Target, a YceI family protein from Pseudonocardia sp.: MPDGGTVIDPAHSAVSFAAWHTMLGKMCGRFTSFSGQVLTGEQFPDFSVTISVDLGSVSTGVDERDECIRSIGILDVARYPTMTYRSTGLCDYGGPFVLEGWLTVHGVTRFVPLELEVALRDGSDADGGTRCGFRAIGTINLGDFGVGINVAAPGGVLVSDEVELQLAIYQTLIGSGDGGQDPAE

Starting design, a 66-residue helical minibinder: DHMERFRRRLLAMTLDEQEAVLKEVDAKIKEAKAAGDPRAELKALREQRSVRAVAMQTYEEQMRNN

Here is the predicted structure of the unmutated complex.
């Protein structure tokens, strides 16, 4: 495995979130600009992720809400333009894998574990290789990061304390041309 | 299995009853975090996701039947 690892493919990846206000009512959004690396070694648990998200790229479908989220009262993107996640380990607790790591947002760093699911093949790849990726989900409380919560936003939906983070990350497998045989079908 | 029985119980409930269950589950999550009990927290989080999924299913079925 090269030391540089695999670069995240933003065209096939997504970083999104859901903030819940009621049992059926949620505000969903995404960040359209992000980058990062995935390092995969020969042995479990040789797996690490570093992701940097441009918080100014937030999109909830309502321009005034997006501006409110970017503002000093919430994320304060002018001062804290990025959110970063750096994993420190991958654990198998006899169920879904757990990616352990540190999330930095609003100048505050907290331990945030993510439930992780590995995707082995995600459809046709024009190069004939197997596209590998993962989905990860975690829940954070914005108050733990010093972010304003329960703020009324233009466009109606309050920014709540509980936020579910969702990652769908894809990459090209390293070394796939030698070690892999294409499965039948 | 506990989670399948939990889901089946929820499917027999109204949305209002499901919301009451969600409030109980949310209290369990808070208690587990305060107690430093990650096993209880993970169990309650799985229940929370189940209630939300079933509630959406119940709502959508009601909208189709009207």
């Amino acid at each position: 495995m090269p030391d540089g690892g695999t670069v995240i493919d933003p065209a096939h990846s997504a970083v999104s979130f859901a903030a819940w206000h009621t049992m059926l009512g949620k505000m969903c959004g995404r960040f359209t600009s992000f980058s990062g690396q995935v390092l995969t070694g020969e042995q479990f648990p040789d797996f690490s992720v570093t992701i940097s998200v441009d918080l100014g790229s937030v999109s909830t479908g309502v321009d005034e809400r997006d501006e409110c989220i970017r503002s000093i009262g919430i994320l304060d993107v002018a001062r804290y333009p990025t959110m970063t996640y750096r994993s420190t380990g991958l654990c198998d607790y006899g169920g879904p894998f757990v990616l352990e790591g540190w999330l930095t947002v609003h100048g505050v760093t907290r331990f945030v574990p993510l439930e992780l699911e590995v995707a082995l093949r995600d459809g046709s790849d024009a190069d004939g290789g197997t596209r590998c990726g993962f989905r990860a989900i975690g829940t954070i409380n914005l108050g733990d990061f010093g972010v304003g919560i329960n703020v009324a936003a233009p466009g109606g939906v309050l920014v709540s304390d509980e936020v579910e983070l969702q990652l769908a990350i894809y990459q090209t497998l390293i070394g796939s041309g030698d070690g892999g045989q294409d499965p039948a079908e | 299995d506990h989670m399948e029985r939990f889901r089946r119980r929820l499917l027999a409930m109204t949305l209002d009853e499901q919301e009451a269950v969600l409030k109980e589950v949310d209290a369990k999550i808070k208690e587990a975090k305060a107690a430093g009990d990650p096993r209880a927290e993970l169990k309650a989080l799985r229940e929370q996701r189940s209630v939300r999924a079933v509630a959406m299913q119940t709502y959508e079925e009601q909208m189709r039947n009207n």

The site combines a target loop, which carries Met23 and Leu24, with nearby strands that present Trp20, Glu115, Asn141 and Glu162. The binder's second and third helices enclose the loop's nonpolar side chains and make mostly polar contacts with the strands. All structures and effects described here are computed, and none has been confirmed by experiment.

## Mutant 1: Leu15→Val and Arg49→Gln

Leu15, in the binder's second helix, grazes target Met23, while Arg49, in the third, forms a salt bridge with target Glu115. The double mutant comes out behind in the prediction and has no reliable bound arrangement. Glutamine cannot pair charges with Glu115, which is a plausible cause, although valine may also contribute. The starting sequence remains the working design.

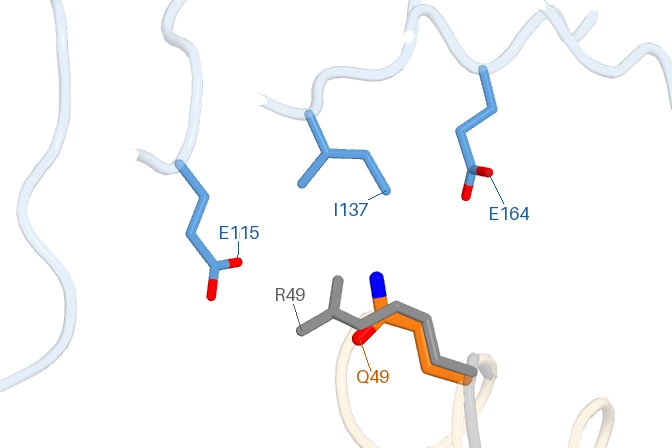
Arg49→Gln overlaid on the earlier pose near target Glu115, Ile137 and Glu164, with the old side chain gray, the new one orange and target residues blue. Dashes in these pictures mark polar contacts in a single prediction; the text counts only contacts that most of the models share.

## Mutant 2: Leu22→Pro

Binder Leu22 rests against target Met23 from the second helix. With proline here, predicted affinity decreases and the binder's placement becomes uncertain. Proline lacks the backbone NH that a helix needs for hydrogen bonding, so it probably distorts this segment. Leucine stays.

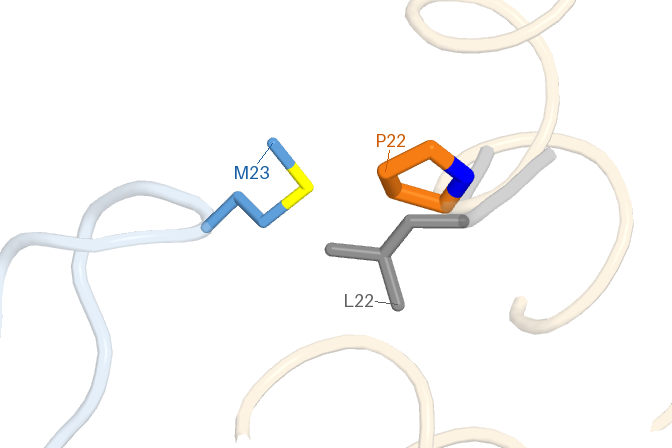
Leu22→Pro overlaid on the earlier pose beside target Met23.

## Mutant 3: Glu19→Met and Ala55→Leu

Binder Glu19 and Ala55 touch target Met23 from the second and third helices, respectively. Replacing both gives a poorer predicted binder with no well-defined pose, and the pair is dropped. Although both new residues are hydrophobic, leucine may be too large for the space alanine occupies. The loss of glutamate could also matter.

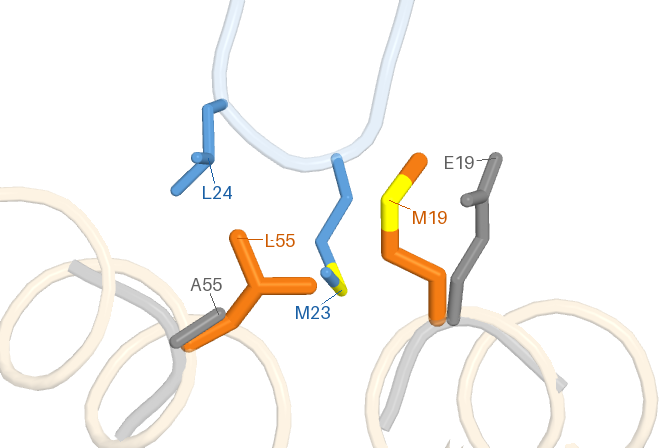
Glu19→Met and Ala55→Leu overlaid on the earlier pose near target Met23 and Leu24.

## Mutant 4: Arg52→Lys and Ala55→Phe

Arg52, in the binder's third helix, lies against target Trp20 and forms a salt bridge with Glu162; binder Ala55 contacts target Met23. The result is a predicted loss, with no dependable docking, and neither replacement is kept. Lysine retains the charge but lacks arginine's flat guanidinium group, while phenylalanine may crowd Met23. Both mutants that enlarge position 55 fall behind, though each carries a second change.

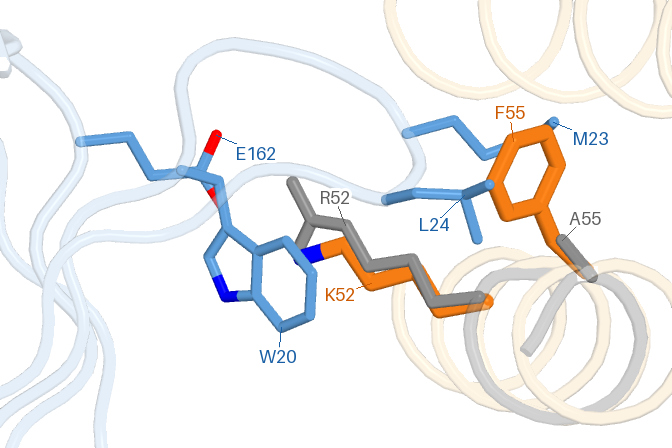
Arg52→Lys and Ala55→Phe overlaid on the earlier pose near target Trp20, Met23, Leu24 and Glu162.

## Mutant 5: Gln48→Glu

From the third helix, binder Gln48 hydrogen-bonds to target Glu162. The replacement is predicted to be deleterious and leaves the pose unresolved. Glutamate has nearly the same shape, but it exchanges a hydrogen-bond donor for a negative charge that probably repels Glu162. Glutamine is retained.

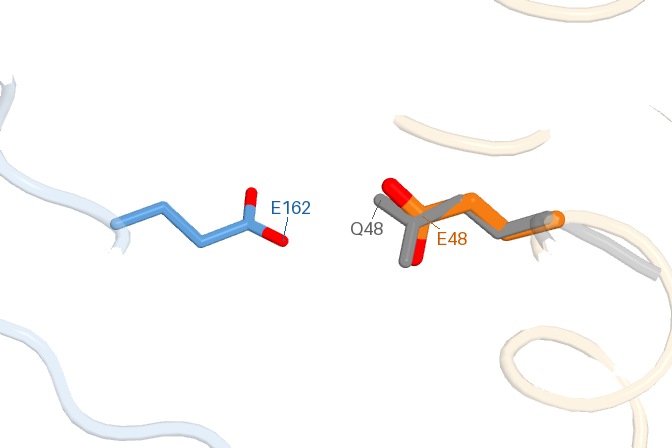
Gln48→Glu overlaid on the earlier pose beside target Glu162.

## Mutant 6: Leu22→Ile and Met56→Thr

Binder Leu22 contacts target Met23, and Met56, in the third helix, contacts target Leu24. Predicted affinity decreases, no trustworthy complex emerges, and the working design is unchanged. Both new residues branch at the β-carbon, which helices tend to disfavor, and threonine may be too short and polar to cover Leu24.

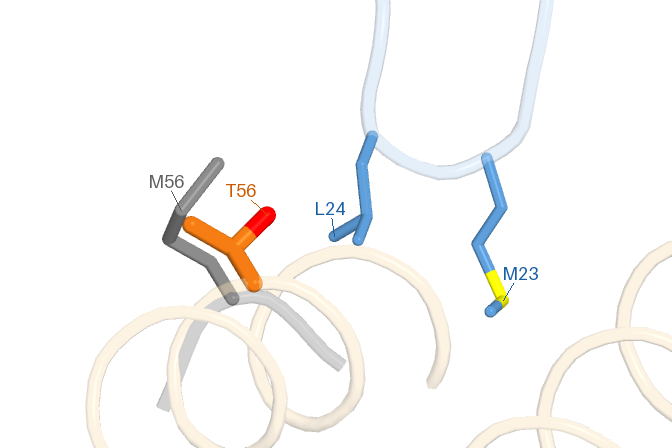
Met56→Thr overlaid on the earlier pose near target Met23 and Leu24.

## Mutant 7: Leu22→Ile

This mutant changes only the binder leucine that leans on target Met23. It comes out behind in the prediction, again without a settled pose, and is set aside. Isoleucine is thus sufficient for a loss, leaving the effect of Met56→Thr unknown. Since the two residues are isomers, shape or helix preference is a likelier explanation than hydrophobicity.

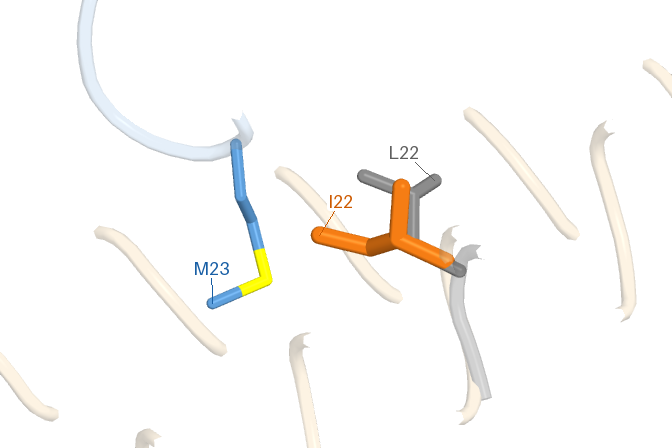
Leu22→Ile overlaid on the earlier pose beside target Met23.

## Mutant 8: Leu22→Tyr

An aromatic residue now takes the place of the same binder leucine, whose one partner is target Met23. The mutant is a better predicted binder and becomes the working design. Tyrosine touches target Thr22 as well as Met23. Elsewhere, binder Leu42 gains contact with target Tyr93, and binder Arg52 with Met23. The ring probably covers more of the loop while avoiding the backbone constraints of proline and isoleucine.

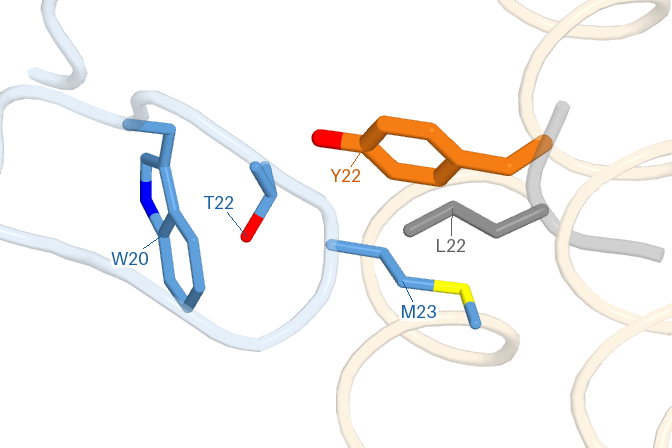
Leu22→Tyr with target Trp20, Thr22 and Met23.

## Mutant 9: Ala20→Val

Ala20 sits in the binder's second helix and has no consistent contact with the target. The replacement is predicted to be about neutral. Valine makes no lasting contact either, suggesting that this position lies outside the interface. The working design keeps alanine.

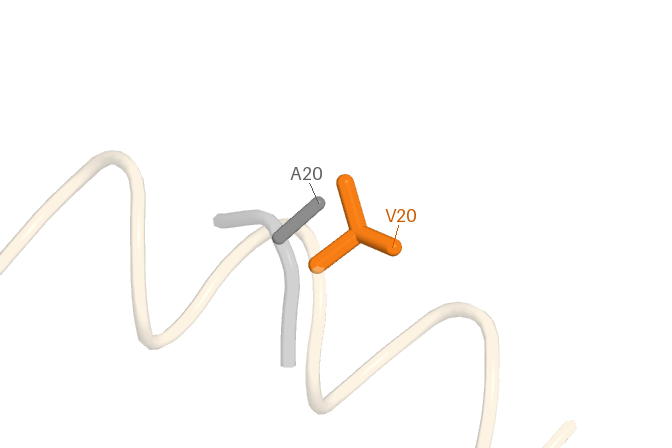
Ala20→Val, with no target residue near enough to be drawn.

## Mutant 10: Arg52→Tyr

In the working design, binder Arg52 touches target Trp20 and Met23 and pairs with Glu162. Tyrosine produces a large predicted loss, with no credible bound arrangement, and is not adopted. A ring could in principle pack against tryptophan, but it cannot supply the salt bridge. This position appears to need arginine's combination of reach, flat surface and positive charge.

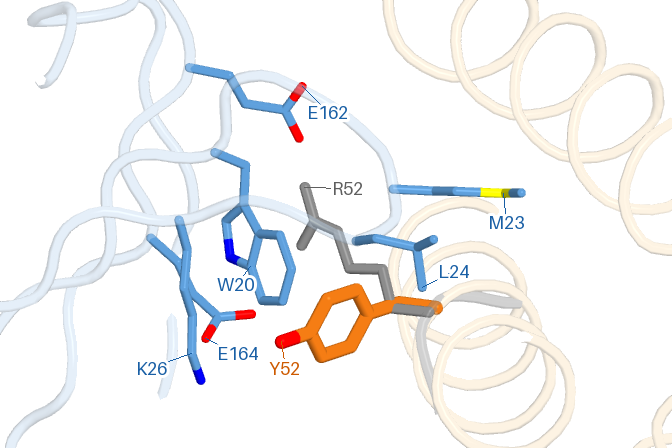
Arg52→Tyr overlaid on the earlier pose near target Trp20, Met23, Leu24, Lys26, Glu162 and Glu164.

## Mutant 11: Val51→Ile

Val51, in the binder's third helix, only brushes target Met23. Predicted affinity decreases sharply, and the pose is no longer reliable. So light a contact does not explain so large an effect from one added carbon, although tight packing around Met23 is a possibility. Valine stays.

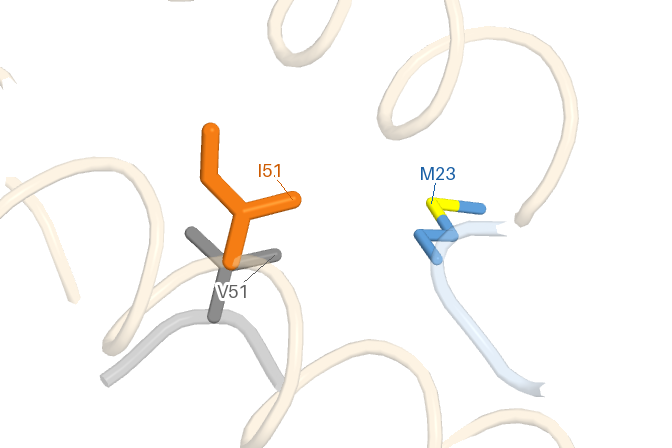
Val51→Ile beside target Met23.

## Mutant 12: Tyr22→Ile and Glu41→Gln

Binder Tyr22 covers target Thr22 and Met23, whereas Glu41, in the third helix, has no regular partner on the target. The mutant comes out far behind in the prediction, lacks a defined pose and is discarded. Losing the ring is a likely cause, given the earlier result for isoleucine alone, but the glutamine's share cannot be separated.

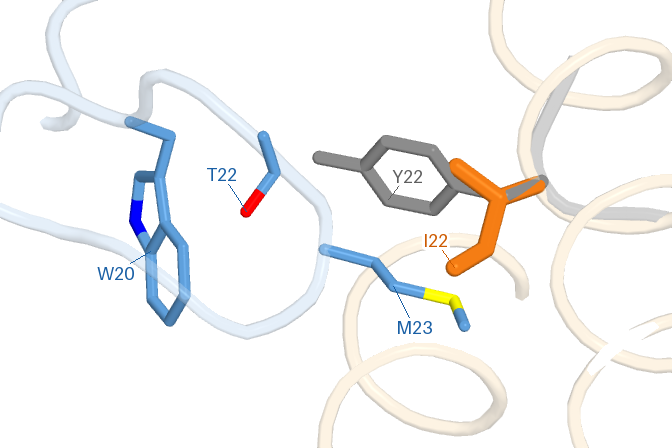
Tyr22→Ile overlaid on the earlier pose near target Trp20, Thr22 and Met23.

## Mutant 13: Arg46→Tyr

In the working design, Arg46 of the third helix lies along target Glu115 and forms a salt bridge with it. The replacement is predicted to be strongly deleterious, and the docking becomes uncertain. A neutral, rigid ring probably suits this acidic spot less well than a flexible, positively charged chain. Arginine is kept.

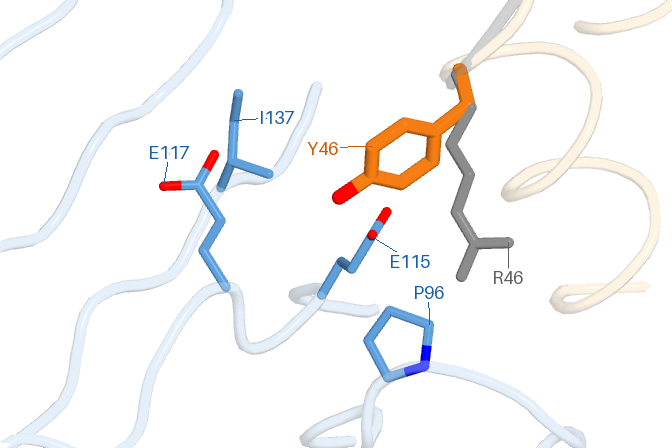
Arg46→Tyr overlaid on the earlier pose near target Pro96, Glu115, Glu117 and Ile137.

## Mutant 14: Gln18→Asp and Arg52→Trp

Gln18, in the binder's second helix, touches target Met23, and binder Arg52 engages Trp20, Met23 and Glu162 on the target. Together the replacements give a much poorer predicted binder with no dependable pose, so neither is carried forward. Tryptophan, like tyrosine, removes the salt bridge, and aspartate puts a short, charged group beside methionine. Either or both could be responsible.

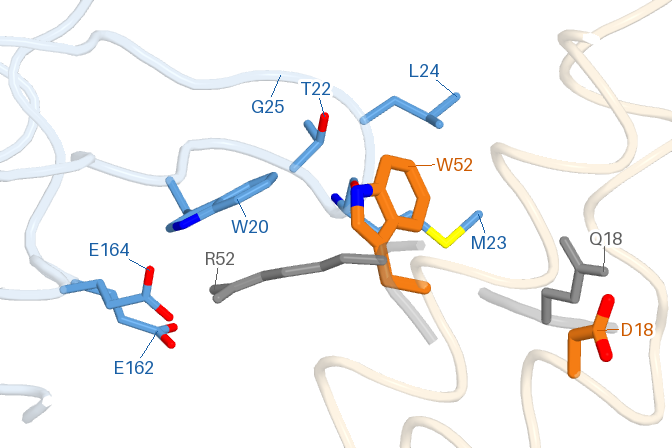
Arg52→Trp and Gln18→Asp overlaid on the earlier pose near target Trp20, Thr22, Met23, Leu24, Glu162 and Glu164.

## Mutant 15: Lys23→Glu and Pro38→Leu

Binder Lys23, in the second helix, has no persistent target contact, while Pro38, at the start of the third, skims target Tyr93 and Phe111. The pair yields a predicted gain, and both enter the working design. Leu38 packs against target Tyr93, Phe111 and Pro113, while binder Glu23 still has no regular partner. At target Met23, binder Val51 gains a contact and Arg52 loses one. Better coverage of a hydrophobic patch is a plausible explanation, but the charge reversal at binder position 23 may also contribute.

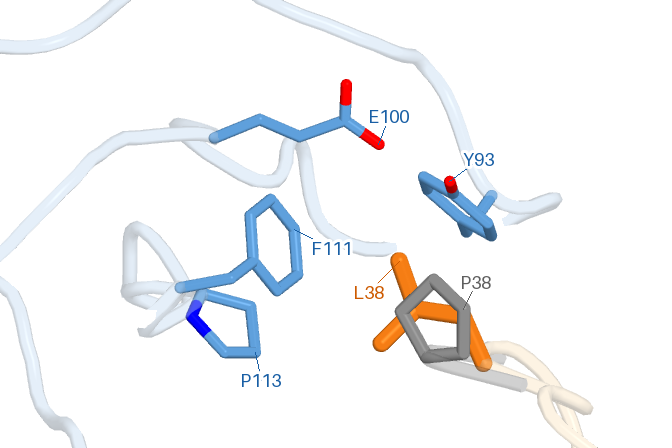
Pro38→Leu with target Tyr93, Glu100, Phe111 and Pro113.

## Mutant 16: Leu38→Asp

Binder Leu38 occupies the patch formed by target Tyr93, Phe111 and Pro113. With aspartate, predicted affinity decreases steeply and no clear binding mode remains. A carboxylate is costly to bury against these rings and may also be repelled by nearby target Glu100. The result fits a preference for nonpolar bulk here, and leucine stays.

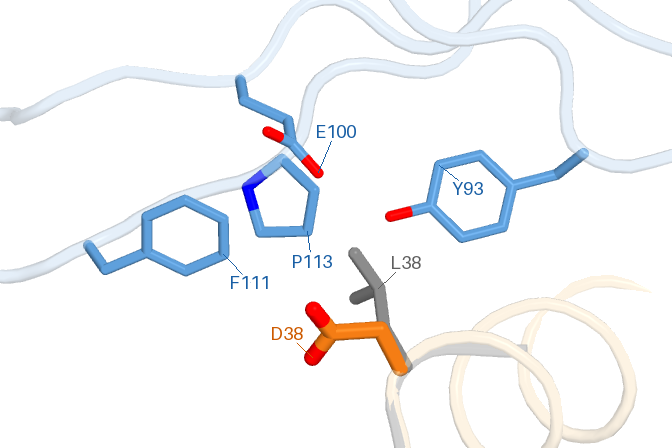
Leu38→Asp overlaid on the earlier pose near target Tyr93, Glu100, Phe111 and Pro113.

## Mutant 17: Arg39→Leu

Arg39, early in the binder's third helix, rests on target Tyr93 and hydrogen-bonds to its backbone. The mutant falls far behind in the prediction, with no reliable placement, and is dropped. Leucine could offer nonpolar contact, but its side chain cannot donate the hydrogen bond that probably helps secure this target loop.

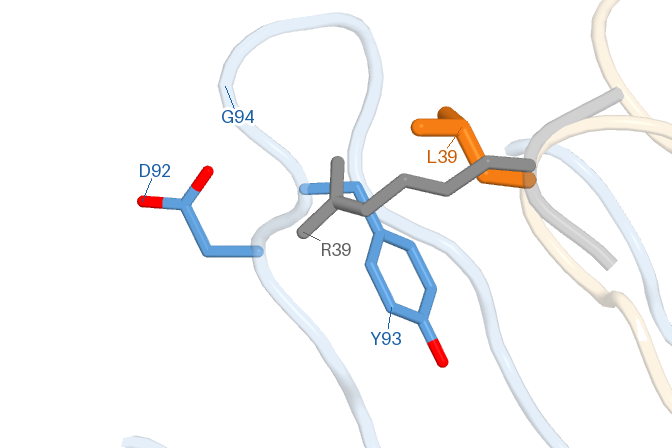
Arg39→Leu with target Asp92, Tyr93 and Gly94.

## Mutant 18: Glu41→Arg

Binder Glu41 lies in the third helix without a consistent target partner. Arginine is predicted to be beneficial and joins the working design. It hydrogen-bonds to the backbone of target Thr139. In addition, binder Lys33 gains a salt bridge with target Asp144, and binder Leu42 meets target Glu115. Arginine is longer than glutamate or the glutamine tried earlier, which probably lets it reach the backbone, and its charge may suit this acidic surface.

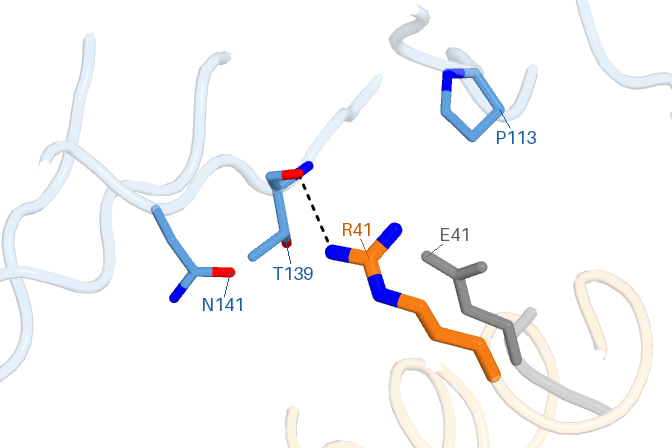
Glu41→Arg with target Pro113, Thr139 and Asn141.

## Final design and what the target favors

Mutant 18 is the best design overall. It carries Leu22→Tyr, Lys23→Glu, Pro38→Leu and Glu41→Arg, has a confidently modelled interface, and is a far better predicted binder than the start.

Final sequence: DHMERFRRRLLAMTLDEQEAVYEEVDAKIKEAKAAGDLRARLKALREQRSVRAVAMQTYEEQMRNN

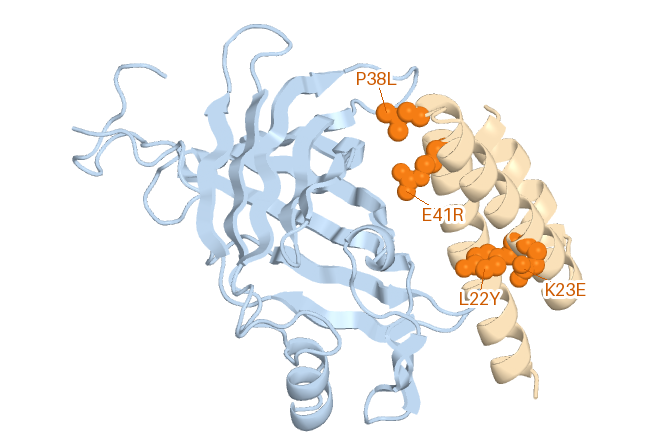
The final complex, with the target pale blue, the binder pale orange and side chains that differ from the start as orange spheres.

The predictions favor close coverage of two nonpolar areas. At the target's Thr22–Leu24 loop, tyrosine is the best residue tried at binder position 22. Binder Gln18, Glu19, Val51 and Ala55 complete the surroundings of Met23, while Met56 and Tyr59 cover Leu24. At the patch of target Tyr93, Phe111 and Pro113, a hydrophobic residue such as leucine suits binder position 38, with Leu42 alongside.

Elsewhere, the predictions favor positive charges and hydrogen-bond donors. Binder Arg39 and Arg41 reach the target backbone at Tyr93 and Thr139, Arg46 and Arg49 meet Glu115, and Lys33 engages Asn141 and Asp144. Target Glu162 is served by binder Gln48 and by Arg52, which also lies on Trp20. Binder Asp26 remains near Glu162, a possible repulsion that no mutant tests.

The predictions disfavor acidic residues at binder positions 38 and 48, proline or isoleucine at 22, and the uncharged replacements tried for Arg39, Arg46 and Arg52. Extra bulk is also unfavorable at position 51, and possibly at 55, where the evidence comes only from double mutants.